Designing a minibinder against an HhH-GPD DNA repair protein

The target is an HhH-GPD-type base excision DNA repair protein from Actinomycetes, possibly just one domain of it.

Target sequence: MPNLQLTGDPVADALLSDDPFALLTGMLLDQQIPMEVAFAGPKKIADRMGGLDPHEIAGRDPEEFAALFAEKPAVHRFPGSMAGRVQALAAAVVEQYGGDTTALWTAGDPDGAEV

The starting binder has 71 residues and meets the target with three helices: QSKKKRKIQAENFKIMIKKLGPKVFKKLVKLLKKKTGDSESDHAKEVADMLLNAYEKMEKFVKKVEKEEKQ

Backbone model:
Amino acid sequence: MPNLQLTGDPVADALLSDDPFALLTGMLLDQQIPMEVAFAGPKKIADRMGGLDPHEIAGRDPEEFAALFAEKPAVHRFPGSMAGRVQALAAAVVEQYGGDTTALWTAGDPDGAEV
Amino acid sequence: QSKKKRKIQAENFKIMIKKLGPKVFKKLVKLLKKKTGDSESDHAKEVADMLLNAYEKMEKFVKKVEKEEKQ
Repeated sequence: MPNLQLTGDPVADALLSDDPFALLTGMLLDQQIPMEVAFAGPKKIADRMGGLDPHEIAGRDPEEFAALFAEKPAVHRFPGSMAGRVQALAAAVVEQYGGDTTALWTAGDPDGAEV
Repeated sequence: QSKKKRKIQAENFKIMIKKLGPKVFKKLVKLLKKKTGDSESDHAKEVADMLLNAYEKMEKFVKKVEKEEKQ
């Protein structure tokens, strides 16, 4: 079994288990909608963009990125504002960790320690 | 039934908290709050608050389920 059982969709659950940025994105989306819907959002974004790379998300034209959220079924009930918030999250991850989300979570020591 | 679902959800949250790492998560939240110097401040601040709320909700749920198991 995958580690997480959040969405009822094993493909979405595997993405959340394997990709820390997907996990963060789901946590952010878990606002004013059912948790299962929020955590299904990262797979929707990944399907519509061809991946879930923080560099690509942070650099995407804001109007284009928001349009991805609004495609049916929508990523969120409030797709415009949530798209902007996801881009802000992606930008912070890129700034802090160079977009290497595996190092963000599995390294265990984020405070500027270089190995 | 619903107790089984609560146990599965508590296990999910334990895994998520472990993956996030509290030092790494707090640094990310602090960075987001710090980006508030200019026009982009409202977005980053909201993201920080939303992530903190989600993290705290997960912690509270895990502790609640653990108390029920120790009865």

The site centres on a hydrophobic helical stretch of the target containing Leu23, Leu24, Met27 and Leu28. Around it lie the loop residues Leu4, Gln5 and Leu6, the side chains of Met35 and Phe39, and a helix bearing Arg85, Leu89, Ala92 and Glu95. All structures and binding effects described here are computed predictions, not measurements. Each variant is made from, and compared with, the best design so far; mutations always refer to the binder.

1. A54F gives stronger predicted binding. In the binder's third helix, Ala54 reaches only the target's Met27, whereas the phenylalanine also meets Asp30, Met35 and Phe39. Binder Met58 loses its contact with Met27, but the ring probably more than compensates by covering hydrophobic surface that a methyl group leaves open. This becomes the best design so far.

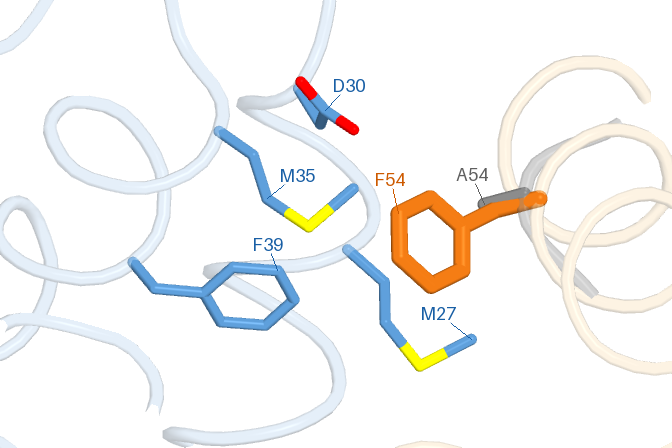
A54F beside target Met27, Asp30, Met35 and Phe39, with the old side chain gray, the new one orange and target residues blue. The close-ups each come from a single predicted structure, whose polar contacts are dashed; the text counts only contacts that most of the models share.

2. K19R with V47L weakens predicted binding. In the first helix, Arg19 keeps the lysine's hydrogen bond to the backbone of target Ser17 and adds one to that of Pro2. In the third, Leu47 still touches target Leu28 and Leu89 but trades Arg85 for Ala88. Leucine may fit less well than the compact valine, though either mutation could be responsible. Both are dropped.

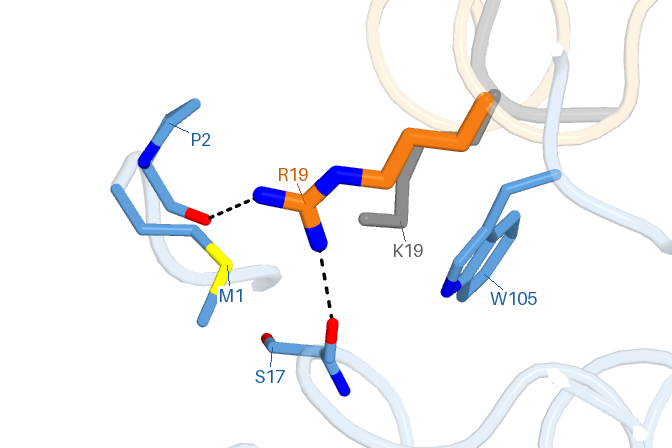
K19R with target Pro2, Ser17 and Trp105.

3. With L51W, predicted binding is much weaker. Leu51, in the third helix, rests against target Met27 and Leu28. Tryptophan gives up Leu28, reaches Leu24 and Leu89, and hydrogen bonds to the Leu24 backbone. Meanwhile binder Leu20 and Phe25 both lose target Leu24, suggesting that the bulky ring disrupts the surrounding packing. Leucine stays.

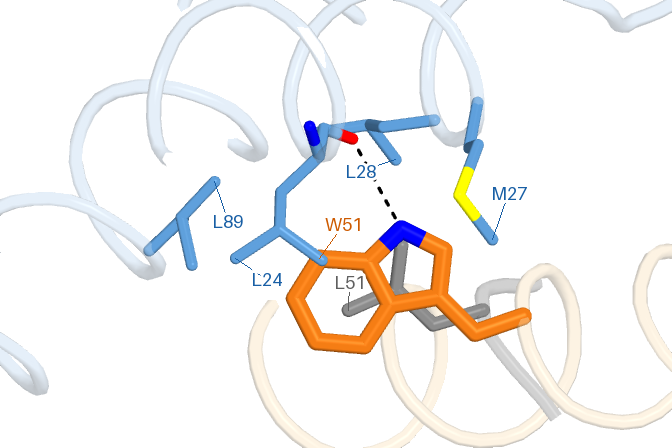
L51W among target Leu24, Met27, Leu28 and Leu89.

4. Q9L with D49I leaves predicted binding about the same. Position 9, in the first helix, only grazes target Leu6 and Met35 with either side chain, and position 49, in the third, has no lasting target contact. The added hydrophobic groups apparently find little to bury against. Neither is kept.

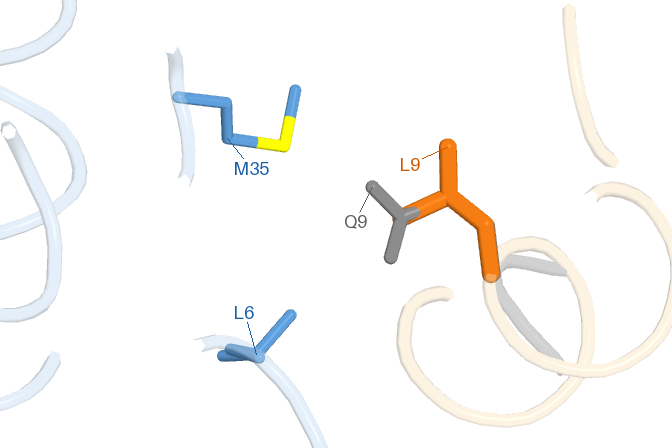
Q9L near target Leu6 and Met35.

5. L20F makes no appreciable difference to predicted binding. Leu20, in the first helix, already lies against target Leu23, Leu24 and Met27; phenylalanine retains these and adds Pro20. There seems to be room for a ring, but no reward for it, and leucine is retained.

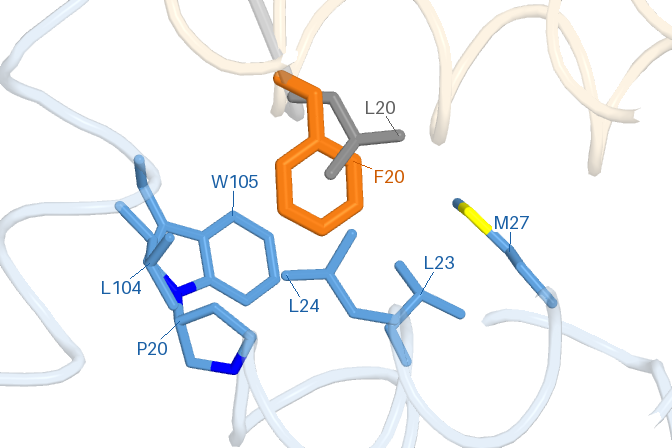
L20F with target Pro20, Leu23, Leu24 and Met27.

6. Predicted binding is essentially unchanged by M50I. Both side chains at this third-helix position touch target Leu28, Gln31 and Arg85, and binder Leu51 picks up target Leu24 in the variant. A branched hydrophobic residue appears to serve as well as a flexible one. Met50 remains.

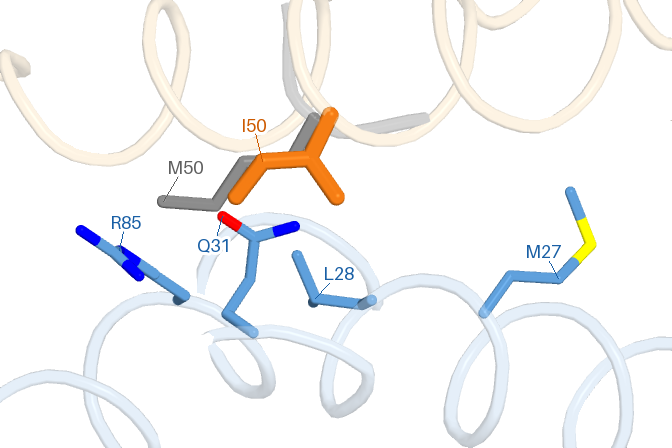
M50I next to target Leu28, Gln31 and Arg85.

7. Q9L with K35H yields similar predicted binding. Leu9 again only brushes the target. In the second helix, Lys35 forms a salt bridge with target Glu95, which histidine replaces with a hydrogen bond and close packing. This suggests that a neutral polar partner can suffice there. The pair is not carried forward.

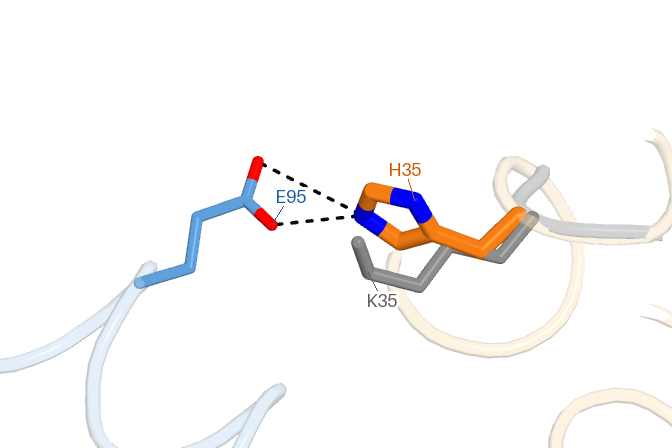
K35H facing target Glu95.

8. H43D with K57R strengthens predicted binding. Both lie in the third helix. His43 touches target Gly84 and Arg85, while aspartate touches only Arg85; position 57 has no stable target contact before or after. Elsewhere, binder Leu51 gains target Leu24 and binder Lys19 loses Trp105. A negative charge near Arg85 is plausibly helpful, but no new salt bridge appears, and the mutations' effects cannot be separated. Both join Phe54 in the best design so far.

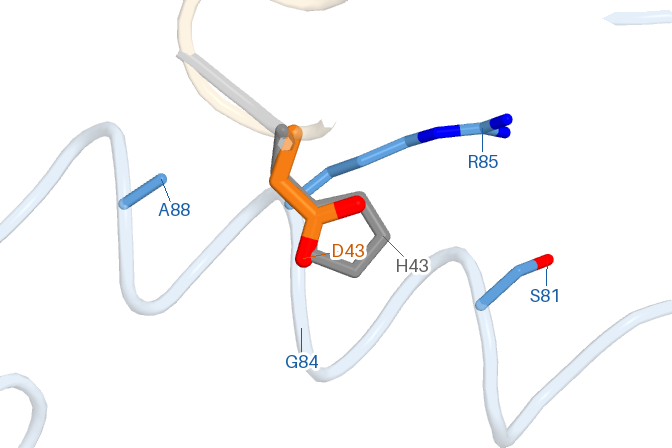
H43D near target Gly84, Arg85 and Ala88.

9. Predicted binding is weaker with D43P and Y55R. Proline removes the charge beside target Arg85 and barely reaches that residue, while Arg55, further along the same helix, loses the tyrosine's faint contact with target Met27. Binder Phe25 and Leu28 also lose target Leu24 and Ala92, respectively. Lost charge or a more constrained backbone could contribute, but neither mutation is isolated. Both are discarded.

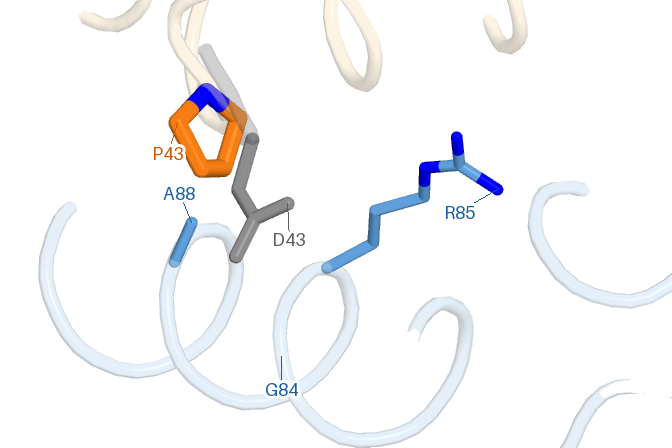
D43P with target Gly84, Arg85 and Ala88.

10. E46A with V47M makes predicted binding much weaker. Alanine removes the third helix's salt bridge from Glu46 to target Arg85, although binder Asp43 forms one instead. Met47 keeps the valine's partners and adds target Ala88, while binder Leu51 loses target Leu24. The replacement bridge may be a poor substitute, or methionine may crowd the interface, as leucine may have in variant 2. Glu46 and Val47 stay.

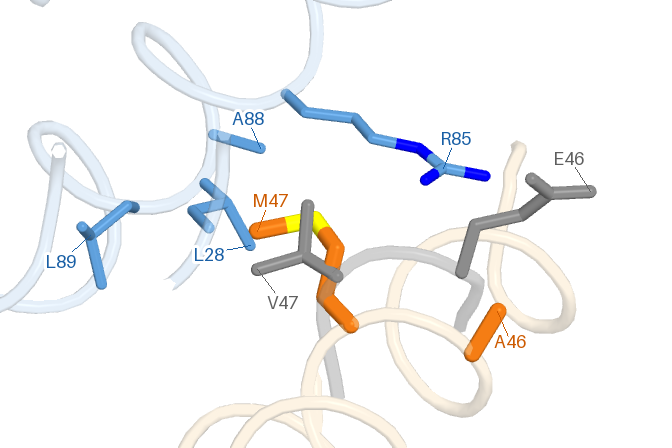
V47M and E46A with target Leu28, Arg85, Ala88 and Leu89.

11. M16Q with L51R gives far weaker predicted binding, and the binder can no longer be placed reliably. Met16, in the first helix, normally nestles among target Leu4, Leu6, Leu23, Met27 and Phe39, and Leu51 covers Leu24, Met27 and Leu28. Burying polar or charged groups in such hydrophobic surroundings is probably costly, though their shares are unknown. Neither is adopted.

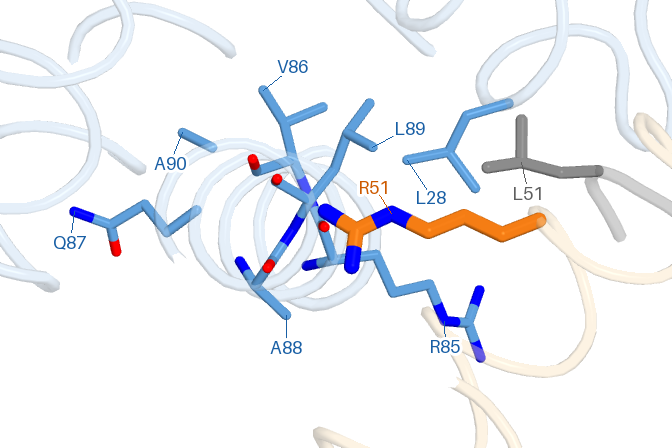
L51R laid onto the earlier design's pose, near target Leu28, Arg85 and Leu89.

12. For N12A with L32Y, predicted binding is much weaker. Asn12, in the first helix, lies along target Leu4, Gln5 and Leu6 and hydrogen bonds to the Gln5 backbone; alanine retains only Leu6. In the second helix, Tyr32 touches target Ala92 just as leucine does. Losing the grip on the loop is a likely cause, but tyrosine's bulk may also matter, since binder Leu20 and Leu28 both lose target Leu24. The pair is set aside.

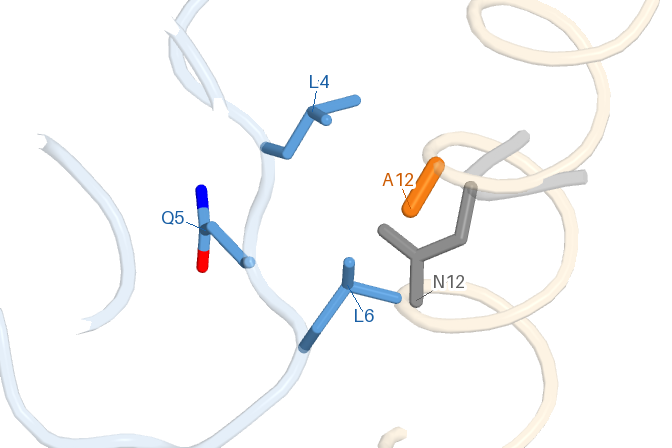
N12A against target Leu4, Gln5 and Leu6.

13. F25Y with L51K greatly weakens predicted binding and leaves the binder's placement uncertain. Phe25, in the second helix, shares target Leu24 and Met27 with Leu51, so the mutations bring a hydroxyl and a charge to one nonpolar patch. With variants 3 and 11, this suggests that position 51 needs a hydrophobic side chain of moderate size, although tyrosine may share the blame. Both original residues remain.

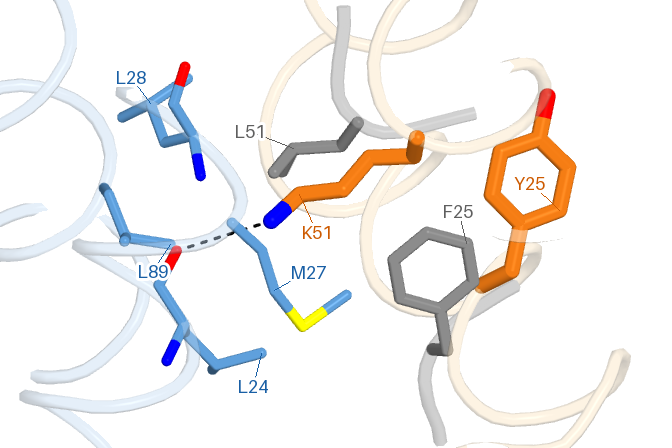
L51K and F25Y with target Leu24, Met27, Leu28 and Leu89.

14. M16F with K27R leads to weaker predicted binding. Phe16 meets the same target residues as methionine, and position 27, in the second helix, merely swaps a glancing contact with target Gln96 for one with Tyr97. The contacts do not explain the decline; perhaps the rigid ring fits less well than a flexible chain. Neither mutation is kept.

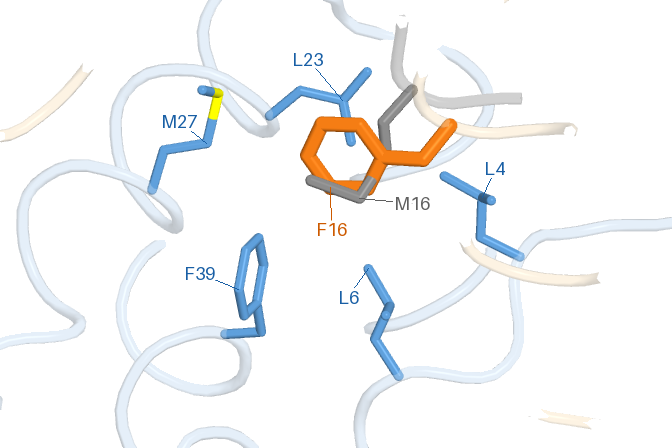
M16F among target Leu4, Leu6, Leu23, Met27 and Phe39.

15. Predicted binding weakens with K27I and A44G. Ile27 skims a broader target surface, including Leu24, Val93 and Tyr97, without settling against it. Gly44, in the third helix, loses a faint contact with target Ala88, and neighbouring Asp43 loses target Arg85. Glycine tends to destabilize helices, which may contribute, but its effect is not isolated. Both are dropped.

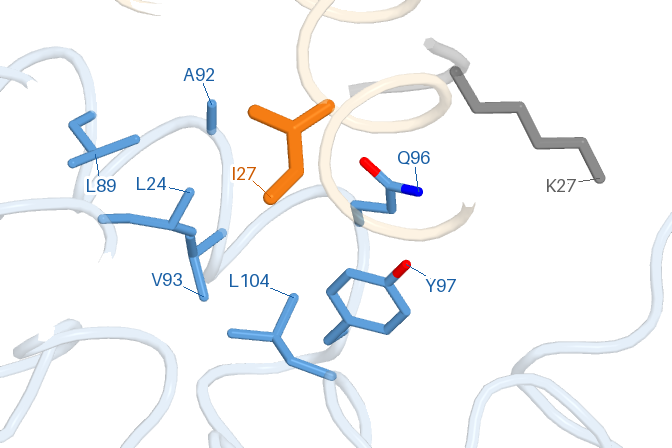
K27I near target Leu24, Val93, Gln96 and Tyr97, with the old binder laid onto the new pose.

16. K19I leaves predicted binding roughly level. Isoleucine gives up the hydrogen bond to the backbone of target Ser17 but lies against Ser17, Pro20 and Leu23, while binder Leu20 and Val24 gain contacts with target Trp105. The new interactions seem to offset the lost bond. Lys19 is retained.

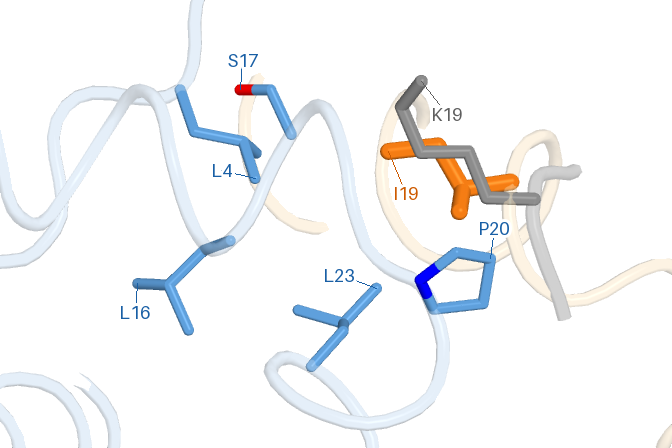
K19I beside target Ser17, Pro20 and Leu23.

17. D43E results in weaker predicted binding. Glutamate preserves the charge and the contact with target Arg85, adding Gly84 and a hydrogen bond to the Arg85 backbone. These gains do not explain the outcome, but charge alone is evidently insufficient, and the shorter aspartate may fit better. Asp43 stays.

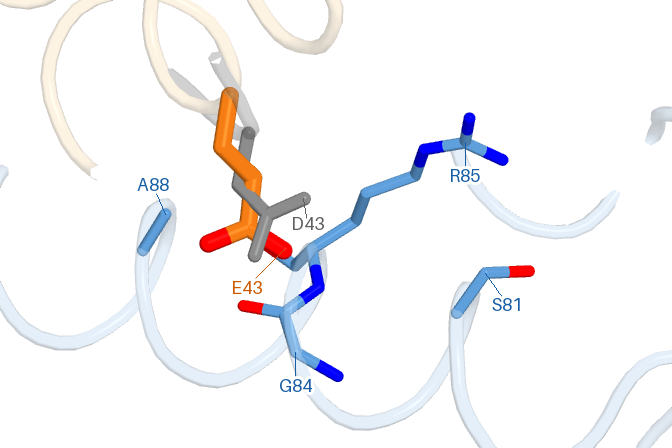
D43E with target Gly84, Arg85 and Ala88.

The overall best is variant 8, carrying H43D, A54F and K57R. Its modelled interface is confident, and its predicted binding is much stronger than that of the starting design.

Final sequence: QSKKKRKIQAENFKIMIKKLGPKVFKKLVKLLKKKTGDSESDDAKEVADMLLNFYERMEKFVKKVEKEEKQ

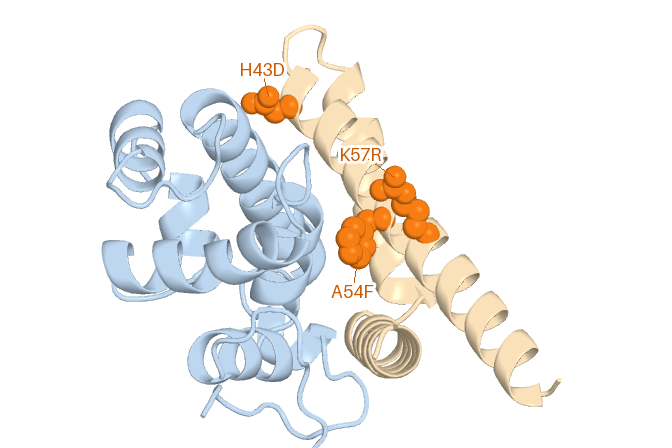
The final complex, with the target pale blue, the binder pale orange and side chains that differ from the start as orange spheres.

The predictions favor a well-fitted hydrophobic cover over target Leu23, Leu24, Met27 and Leu28, supplied by binder Met16, Leu20, Phe25, Val47, Met50 and Leu51. The clearest single gain is an aromatic ring at binder position 54, reaching target Met35 and Phe39. Position 20 also accepts phenylalanine, and position 50 isoleucine.

Around this core, the predictions favor keeping binder Asn12 against the target's Gln5 backbone, and binder Glu46 and the short Asp43 beside target Arg85. Binder position 35 can meet target Glu95 with lysine or histidine, and position 19 tolerates lysine or isoleucine.

They argue against tryptophan at binder position 51 and glutamate at 43. On the less certain evidence of paired mutations, they also discourage charge at 51, polar or aromatic replacements at 16, larger side chains at 47, and proline at 43 or glycine at 44. Extra contacts alone do not ensure stronger predicted binding; a side chain must suit the size and chemistry of its place.